Scientist: The target is a cupin type-2 domain-containing protein from Microbacteriaceae: MNSTSPSNGVVSGADIRIGTGGSRRFVGAEHGAEVSYFFVENQPGEGPGLHWHPYPETWVVIEGIASIAVGEETFVAGAGDTATGPAFIPHRFTNVGDGVLRIIGIHASATIIQTFLDED

The starting minibinder is: MSRLERGTRESAQRVLDVVGRYLPEILEFIRRRLSPGQYELVKRVLEKWYSRYEAGDFEGHYRDERF

Backbone model:
Amino acid sequence: MNSTSPSNGVVSGADIRIGTGGSRRFVGAEHGAEVSYFFVENQPGEGPGLHWHPYPETWVVIEGIASIAVGEETFVAGAGDTATGPAFIPHRFTNVGDGVLRIIGIHASATIIQTFLDED
Amino acid sequence: MSRLERGTRESAQRVLDVVGRYLPEILEFIRRRLSPGQYELVKRVLEKWYSRYEAGDFEGHYRDERF
């Protein structure tokens, strides 16, 4: 068995970690999957800049409280909640709680394509 | 060519094809849902992707490249 291939389809969280924190990026095309995701850990007040994808995204809040902006609408979501954003519509989320926000952003694409609106 | 590189190229080609075939529908969809300012910013990017599609340039970047 080749040591570079998953033996049972499991991808280690350590292998997809972003930087030194707890956030992770899963690119489905690298693993025979048709979706990609970010598992994101944000401290209070943190969140990505406004951006969009040419495919829809689904957010699942694992822990904490997020304010999620989708186009002109804003929603608050807590642990166990799910929110969606359509293709081409700019969105972002912000940790509006007092503790860590853990949220999974599932991209309906095997590759991640992001376009930011207000970054240089 | 690695598996990631092929998957990324194929995904980019599919995005260009969708934008090239359906740009008017995509623009109407976002026009109804976005402020005029956000609409223009997204439209500007889509028009650049459309120009690549018309020119047959499928090797472009579709990730966070500032335009």
């Amino acid at each position: 068995m080749n040591s570079t291939s998953p033996s049972n389809g499991v991808v280690s969280g350590a292998d997809i970690r972003i930087g030194t924190g707890g956030s992770r990026r899963f690119v489905g095309a690298e693993h025979g999957a048709e979706v990609s995701y970010f598992f994101v850990e944000n401290q209070p007040g943190e969140g990505p800049g406004l951006h969009w994808h040419p495919y829809p995204e689904t957010w699942v809040v694992i822990e904490g409280i997020a304010s999620i902006a989708v186009g002109e609408e804003t929603f608050v979501a807590g642990a166990g909640d799910t929110a969606t954003g359509p293709a081409f519509i700019p969105h972002r989320f912000t940790n509006v709680g007092d503790g860590v926000l853990r949220i999974i952003g599932i991209h309906a694409s095997a590759t991640i394509i992001q376009t930011f609106l207000d970054e240089d | 060519m690695s598996r990631l590189e092929r998957g990324t190229r194929e995904s980019a080609q599919r995005v260009l094809d969708v934008v090239g075939r359906y740009l008017p529908e995509i623009l109407e969809f976002i026009r109804r849902r976005l402020s005029p300012g956000q609409y223009e910013l997204v439209k500007r990017v889509l028009e650049k992707w459309y120009s690549r599609y018309e020119a047959g340039d499928f090797e472009g970047h579709y990730r966070d490249e500032r335009f």

Colleague: Nothing here was measured; all structures and effects on binding are a model's predictions.

Scientist: Binder residues Q38 and L41, in helix 2, both rest against target L117. How does predicted affinity change with Q38N and L41K?

Colleague: It rises, and this mutant becomes the current lead. Both new residues still touch L117. Lysine may suit the acidic stretch beginning at target D118, but the two mutations arrive together, so neither can take the credit.

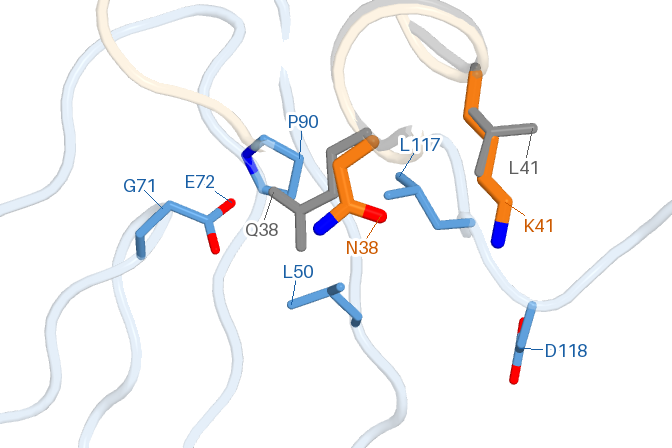
Q38N and L41K near target E72, P90, L117 and D118, with old side chains gray, new ones orange and target residues blue. Here and below, any dashes link polar atoms that lie close in one sampled model; the text goes by what most predictions agree on, which may be fewer bonds.

Scientist: Binder T8, in helix 1, only grazes target T111. Is the T8R mutant predicted to bind more tightly than the current lead?

Colleague: Yes, more tightly, so T8R is carried forward. R8 lies against T111, and binder R3 gains a contact with target E30. A longer, positively charged side chain may suit this edge of an acidic target.

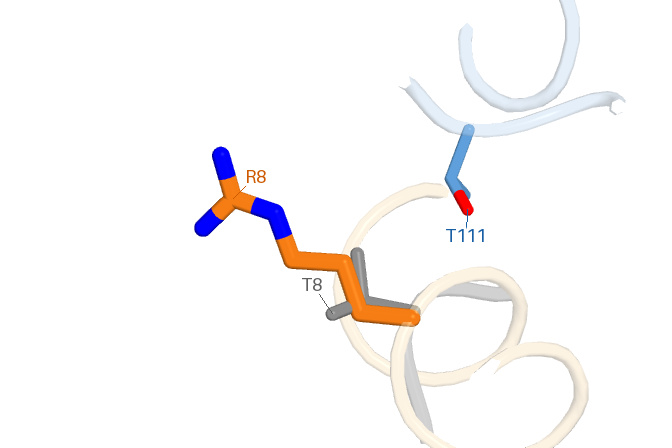
T8R beside target T111.

Scientist: In helix 1, binder I26 touches target F88, while binder K41 now both touches target L117 and forms a salt bridge with D118. Is I26M with K41R a predicted upgrade or downgrade for binding?

Colleague: A large downgrade, so the lead stays. The model cannot place this mutant reliably, leaving no contacts to explain why. Both mutations keep their chemical class, so side-chain shape may matter at one or both positions.

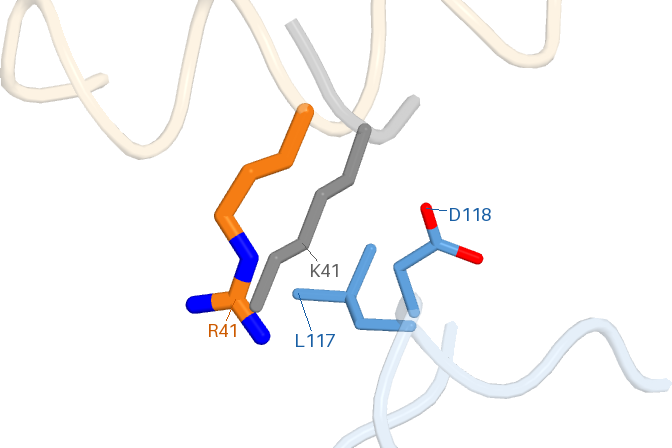
K41R with target L117 and D118.

Scientist: Binder L46, in helix 2, sits against target W52 and F88, and R66, in the binder's tail, brushes target Q114 and F116. What do L46Q and R66F do to predicted affinity?

Colleague: It falls sharply. Q46 hydrogen-bonds to W52 but loses the packing, and F66 finds no lasting contact. Binder R8 moves from target T111 to V27 and E30, and binder S11 loses its hydrogen bond to T111. A polar amide probably replaces leucine poorly beside aromatic rings, though R66F may contribute.

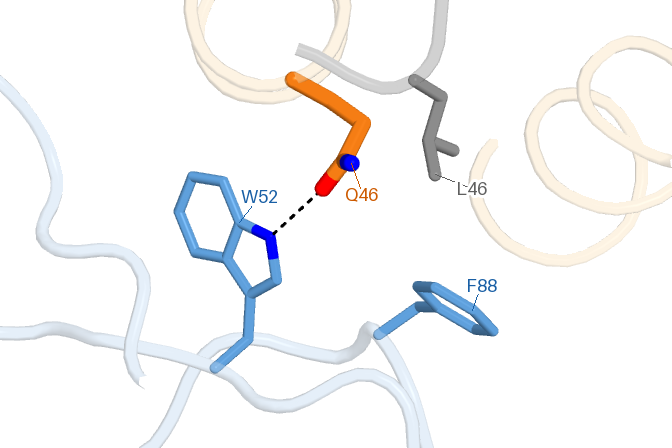
L46Q with target W52 and F88.

Scientist: Binder R52, in helix 2, has no consistent contact with the target. Should R52F bind more tightly than the current lead?

Colleague: No, about as tightly in the prediction, and it is not kept. The phenylalanine makes no lasting contact either, presumably because this position lies away from the interface.

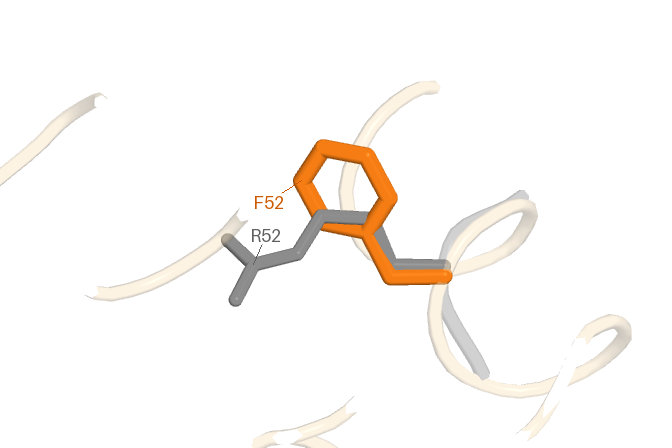
R52F, with no target residue near enough to be drawn.

Scientist: Binder I30, in helix 1, meets target F88 and I89, and binder V45, in helix 2, meets target W52 and T115. Is I30P with V45K an upgrade or a downgrade?

Colleague: A severe downgrade in predicted binding, with no trustworthy arrangement of the complex. Proline lacks the backbone amide hydrogen that a helix relies on, so I30P is a plausible cause, although this pair cannot establish that.

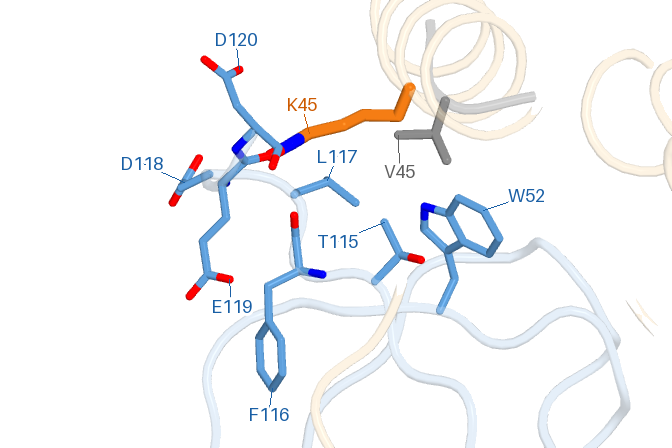
V45K with target W52 and the stretch from T115 to D120.

Scientist: Binder L34, in the loop after helix 1, touches target I89 and P90, while binder L46 touches target W52 and F88. Describe the change in predicted affinity from L34P and L46H.

Colleague: It drops steeply, and the binder's placement becomes uncertain. Proline could distort the loop, and histidine puts a polar ring into a hydrophobic contact. Either might be enough.

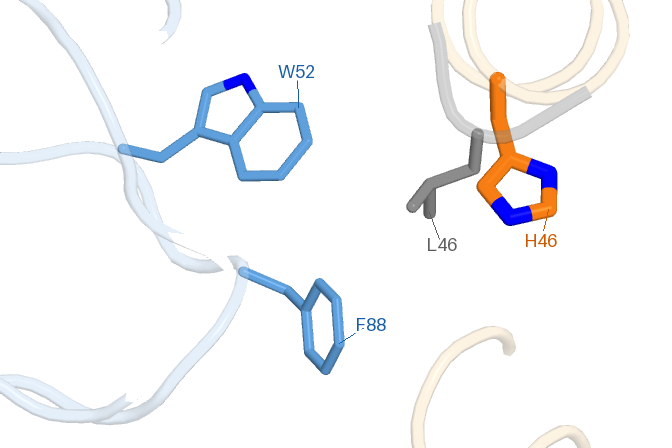
L46H with target W52 and F88, the mutant overlaid on the earlier design's pose.

Scientist: Binder F29, in helix 1, lies on target P86 and I89, and the binder's terminal F67 lies on target F38. Do F29H and F67Y tighten binding?

Colleague: No, predicted binding is about the same, so the lead is unchanged. H29 keeps I89 but loses P86. Y67 moves to target I113, which binder Y62 stops touching. Both positions seem to tolerate a more polar ring.

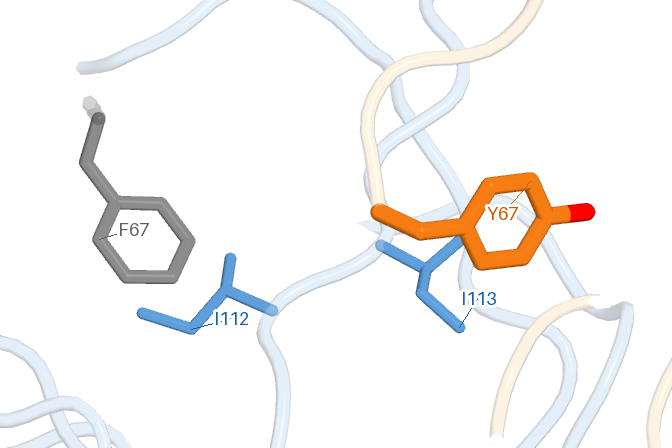
F67Y with target I112 and I113, the old binder overlaid on the new pose.

Scientist: Binder R33, at the end of helix 1, contacts target I89, and binder D64, in helix 3, contacts target I112. Are the charge reversals R33D and D64K an upgrade or a downgrade?

Colleague: A large predicted downgrade. D33 only skims target G71, E72 and I89, and K64 holds no steady contact. Aspartate lacks arginine's long carbon chain and brings negative charge near E72, which may hurt, but the loss at position 64 could matter too.

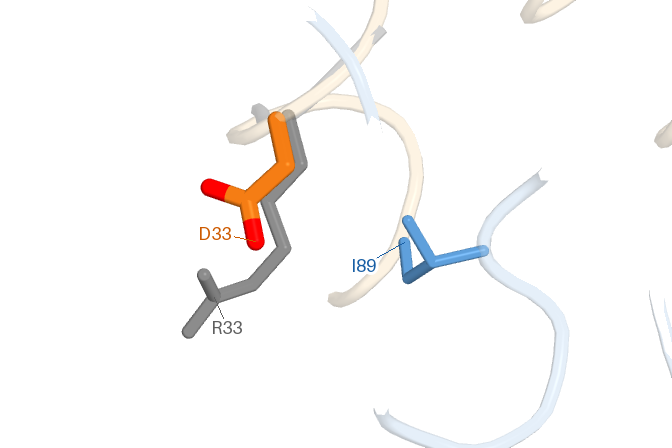
R33D beside target I89.

Scientist: Binder V19, in helix 1, just reaches target F88, and binder R63, in helix 3, grazes target Q114 and F116. How does predicted affinity respond to V19Y and R63Y?

Colleague: It falls a long way. Y19 packs against target P54 and F88, and Y63 against target I112, but binder W49 loses its hold on target W52 and P54. The bulky Y19 may crowd out W49, so the new contacts could come at the cost of more valuable ones.

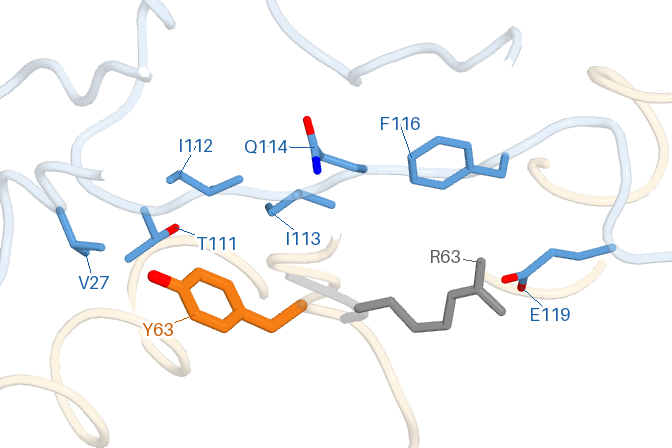
R63Y among target V27, T111 to Q114, F116 and E119.

Scientist: Binder L4, early in helix 1, touches target E30, and binder L34 touches target I89 and P90. Does the mutant with L4H and L34F bind more tightly than the current lead?

Colleague: No, it is predicted to bind far less tightly, and no dependable pose emerges. Phenylalanine may be too bulky for the space that leucine fills, but there are no contacts to confirm that or to clear L4H.

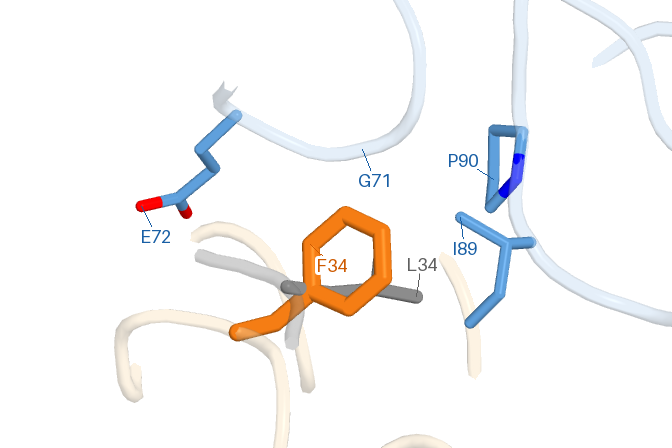
L34F with target G71, E72, I89 and P90.

Scientist: Binder K41 lies along target L117 and pairs with D118. Is K41V alone an upgrade or a downgrade?

Colleague: A major downgrade in computed binding. Valine hardly reaches L117 and cannot form the salt bridge. The binder shifts, its R8 leaving target T111 and its L34 leaving target I89. This single mutation shows that position 41 matters, probably through both reach and charge.

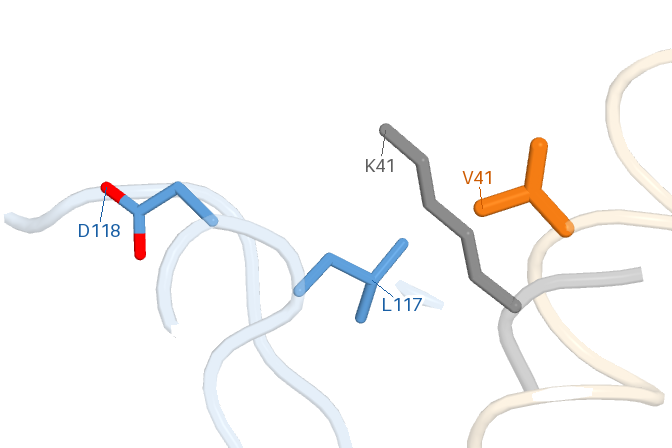
K41V with target L117 and D118.

Scientist: Binder G7, in helix 1, lightly touches target A29 and T111, and binder W49, in helix 2, rests on target W52 and P54. What happens to predicted affinity with G7N and W49F?

Colleague: It falls greatly. N7 only brushes A29, and F49 has no stable contact with the target. The smaller ring probably cannot span the surface that tryptophan covers, though G7N may share the blame.

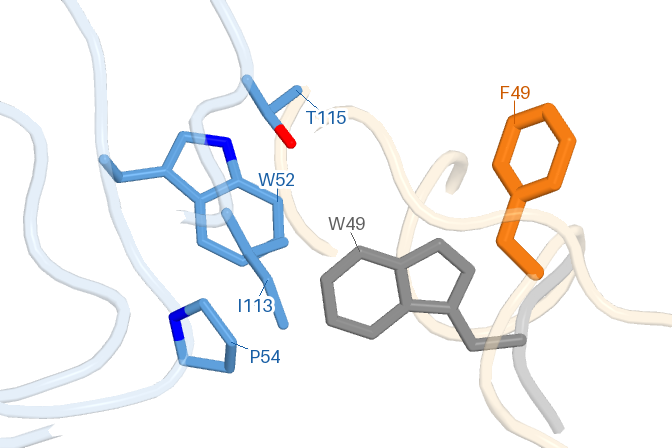
W49F with target W52, P54, I113 and T115.

Scientist: Binder V45 touches target W52 and T115, and E65, in the binder's tail, grazes target F38 and Q114. Does V45K with E65L bind more tightly than the current lead?

Colleague: Yes, more tightly in the prediction, and this becomes the current lead. K45 keeps both of valine's contacts, and L65 settles on target I113. Binder N38 gains a hydrogen bond to target E72, and the backbones of binder R66 and target Q114 form another. Leucine may help seat the tail while lysine's carbon chain stands in for valine, though their shares are unknown. This also points to proline as the likelier problem in the earlier I30P and V45K pair.

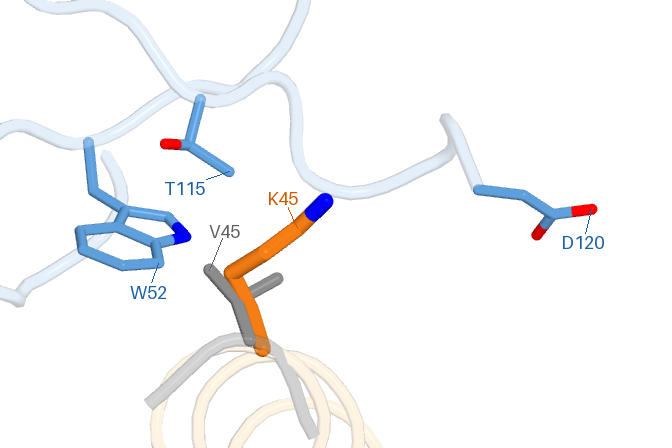
V45K with target W52, T115 and D120.

Scientist: Binder S35, in the loop before helix 2, makes a backbone hydrogen bond to target E72. Is S35K an upgrade or a downgrade?

Colleague: Neither; it is a sideways move in predicted binding and is not kept. K35 retains that bond and also leans on E72, but binder N38 loses its own bond to E72. The gain and loss may cancel.

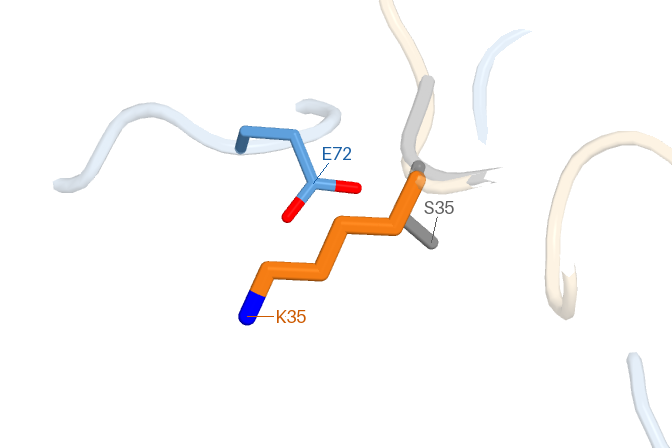
S35K beside target E72.

Scientist: Binder R8 touches target T111 and sits near the like charge of target R25. Binder V42, in helix 2, touches target W52 and P90. Describe the change in predicted affinity from R8Y and V42S.

Colleague: It falls. Y8 contacts target V27 and T111, but S42 scarcely meets W52 and P90. Binder K45 also leaves W52, and binder L34 leaves target I89. A small, polar serine probably weakens this hydrophobic patch, although the effect of R8Y is not isolated.

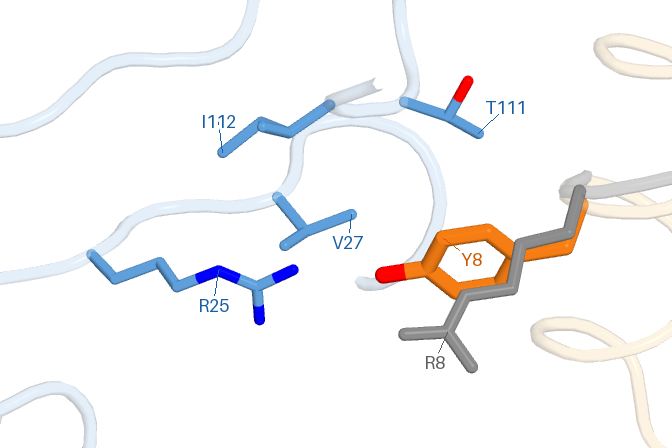
R8Y with target R25, V27, T111 and I112.

Scientist: Binder S35 has its backbone bond to target E72, and binder F67 now rests on target I113. Do S35E and F67W give tighter binding than the current lead?

Colleague: No, modelled binding is about as tight, and neither is kept. E35 retains the backbone bond and packs against E72, while binder N38 loses its bond there. W67 keeps I113, adding target T111 and a backbone hydrogen bond to target R25. These extra contacts bring no clear benefit. Position 35 probably tolerates either charge because its bond comes from the backbone.

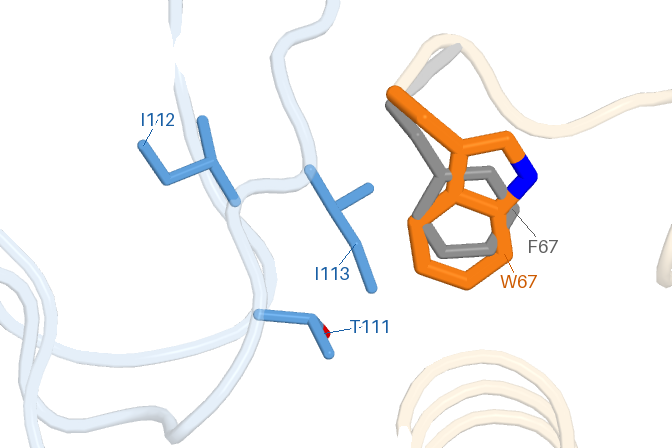
F67W with target T111, I112 and I113.

Scientist: Binder R8 lies on target T111. Binder R66 has its backbone bond to target Q114, touches F116 and forms a salt bridge with E119. Is R8K with R66T an upgrade or a downgrade?

Colleague: Neither; predicted binding stays about level, and the lead stands. K8 only grazes T111, and T66 keeps just the backbone bond. The lost contacts may be dispensable, or offset by less repulsion from target R25.

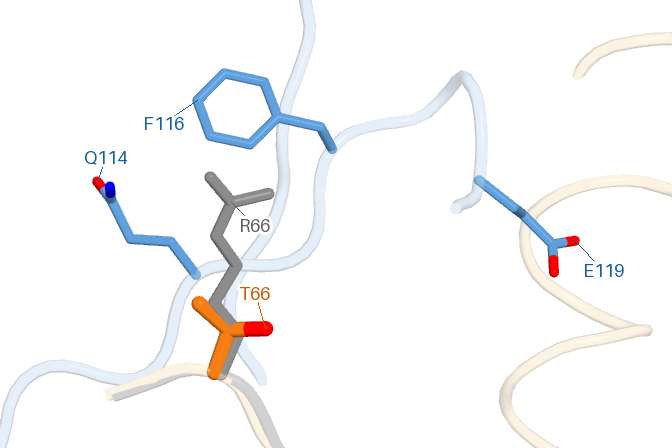
R66T with target Q114, F116 and E119.

Scientist: Binder L46 sits against target W52 and F88. How does L46Y alone change predicted affinity?

Colleague: It falls sharply, and the model finds no convincing pose. Tyrosine is probably too large or too polar here. Together with the mutants carrying glutamine and histidine, this suggests a site that closely fits leucine.

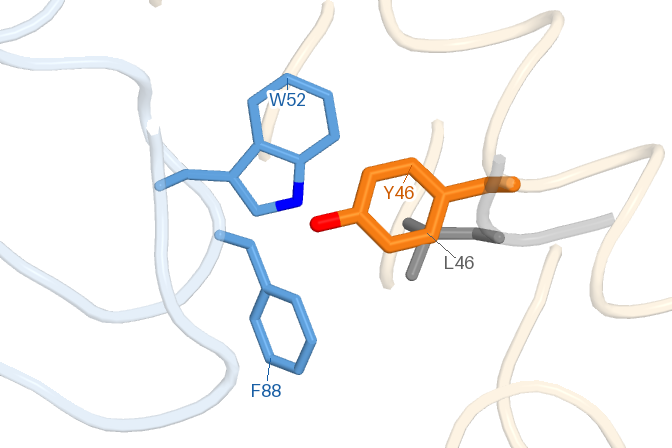
L46Y with target W52 and F88.

Scientist: Which design ranks best overall?

Colleague: The one carrying T8R, Q38N, L41K, V45K and E65L. It is predicted to bind far better than the start, and its interface is modelled with confidence. Its sequence is: MSRLERGRRESAQRVLDVVGRYLPEILEFIRRRLSPGNYEKVKRKLEKWYSRYEAGDFEGHYRDLRF

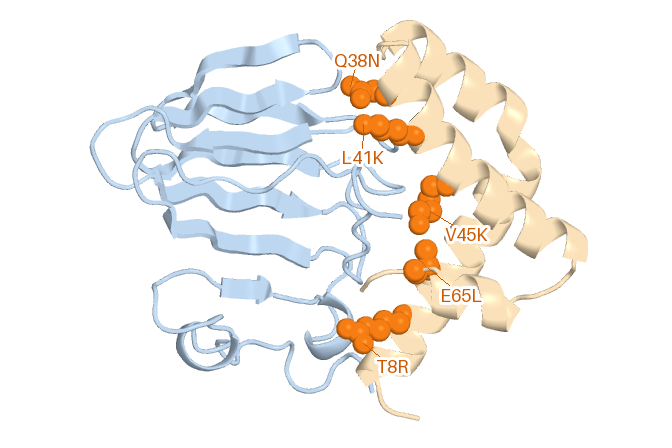
The whole final complex, with the target pale blue, the binder pale orange and side chains that differ from the start as orange spheres.

Scientist: What does this target want from a binder?

Colleague: The predictions favor closely fitting hydrophobic side chains over target W52, P54, F88, I89 and P90. The binder supplies I26, I30, L34, V42, L46 and W49. The evidence is most direct for L46, since the others change only in pairs.

Beside that patch, they favor long side chains that can pack while carrying a positive charge: binder K41 at target L117 and D118 above all, and probably binder R33 and K45. Binder S11 and N38 add hydrogen bonds to target T111 and E72, respectively. The binder's tail appears to benefit from hydrophobic contact with target I113 and a backbone bond to target Q114. Binder positions 29, 35, 52, 66 and 67 show some freedom.

The predictions argue against shortening binder position 41 to valine or putting a bulky or polar residue at 46. Less directly, they discourage proline at 30 or 34, an acid at 33, serine at 42, a smaller ring at 49, and large rings at 19 or 34 that may disturb the existing packing.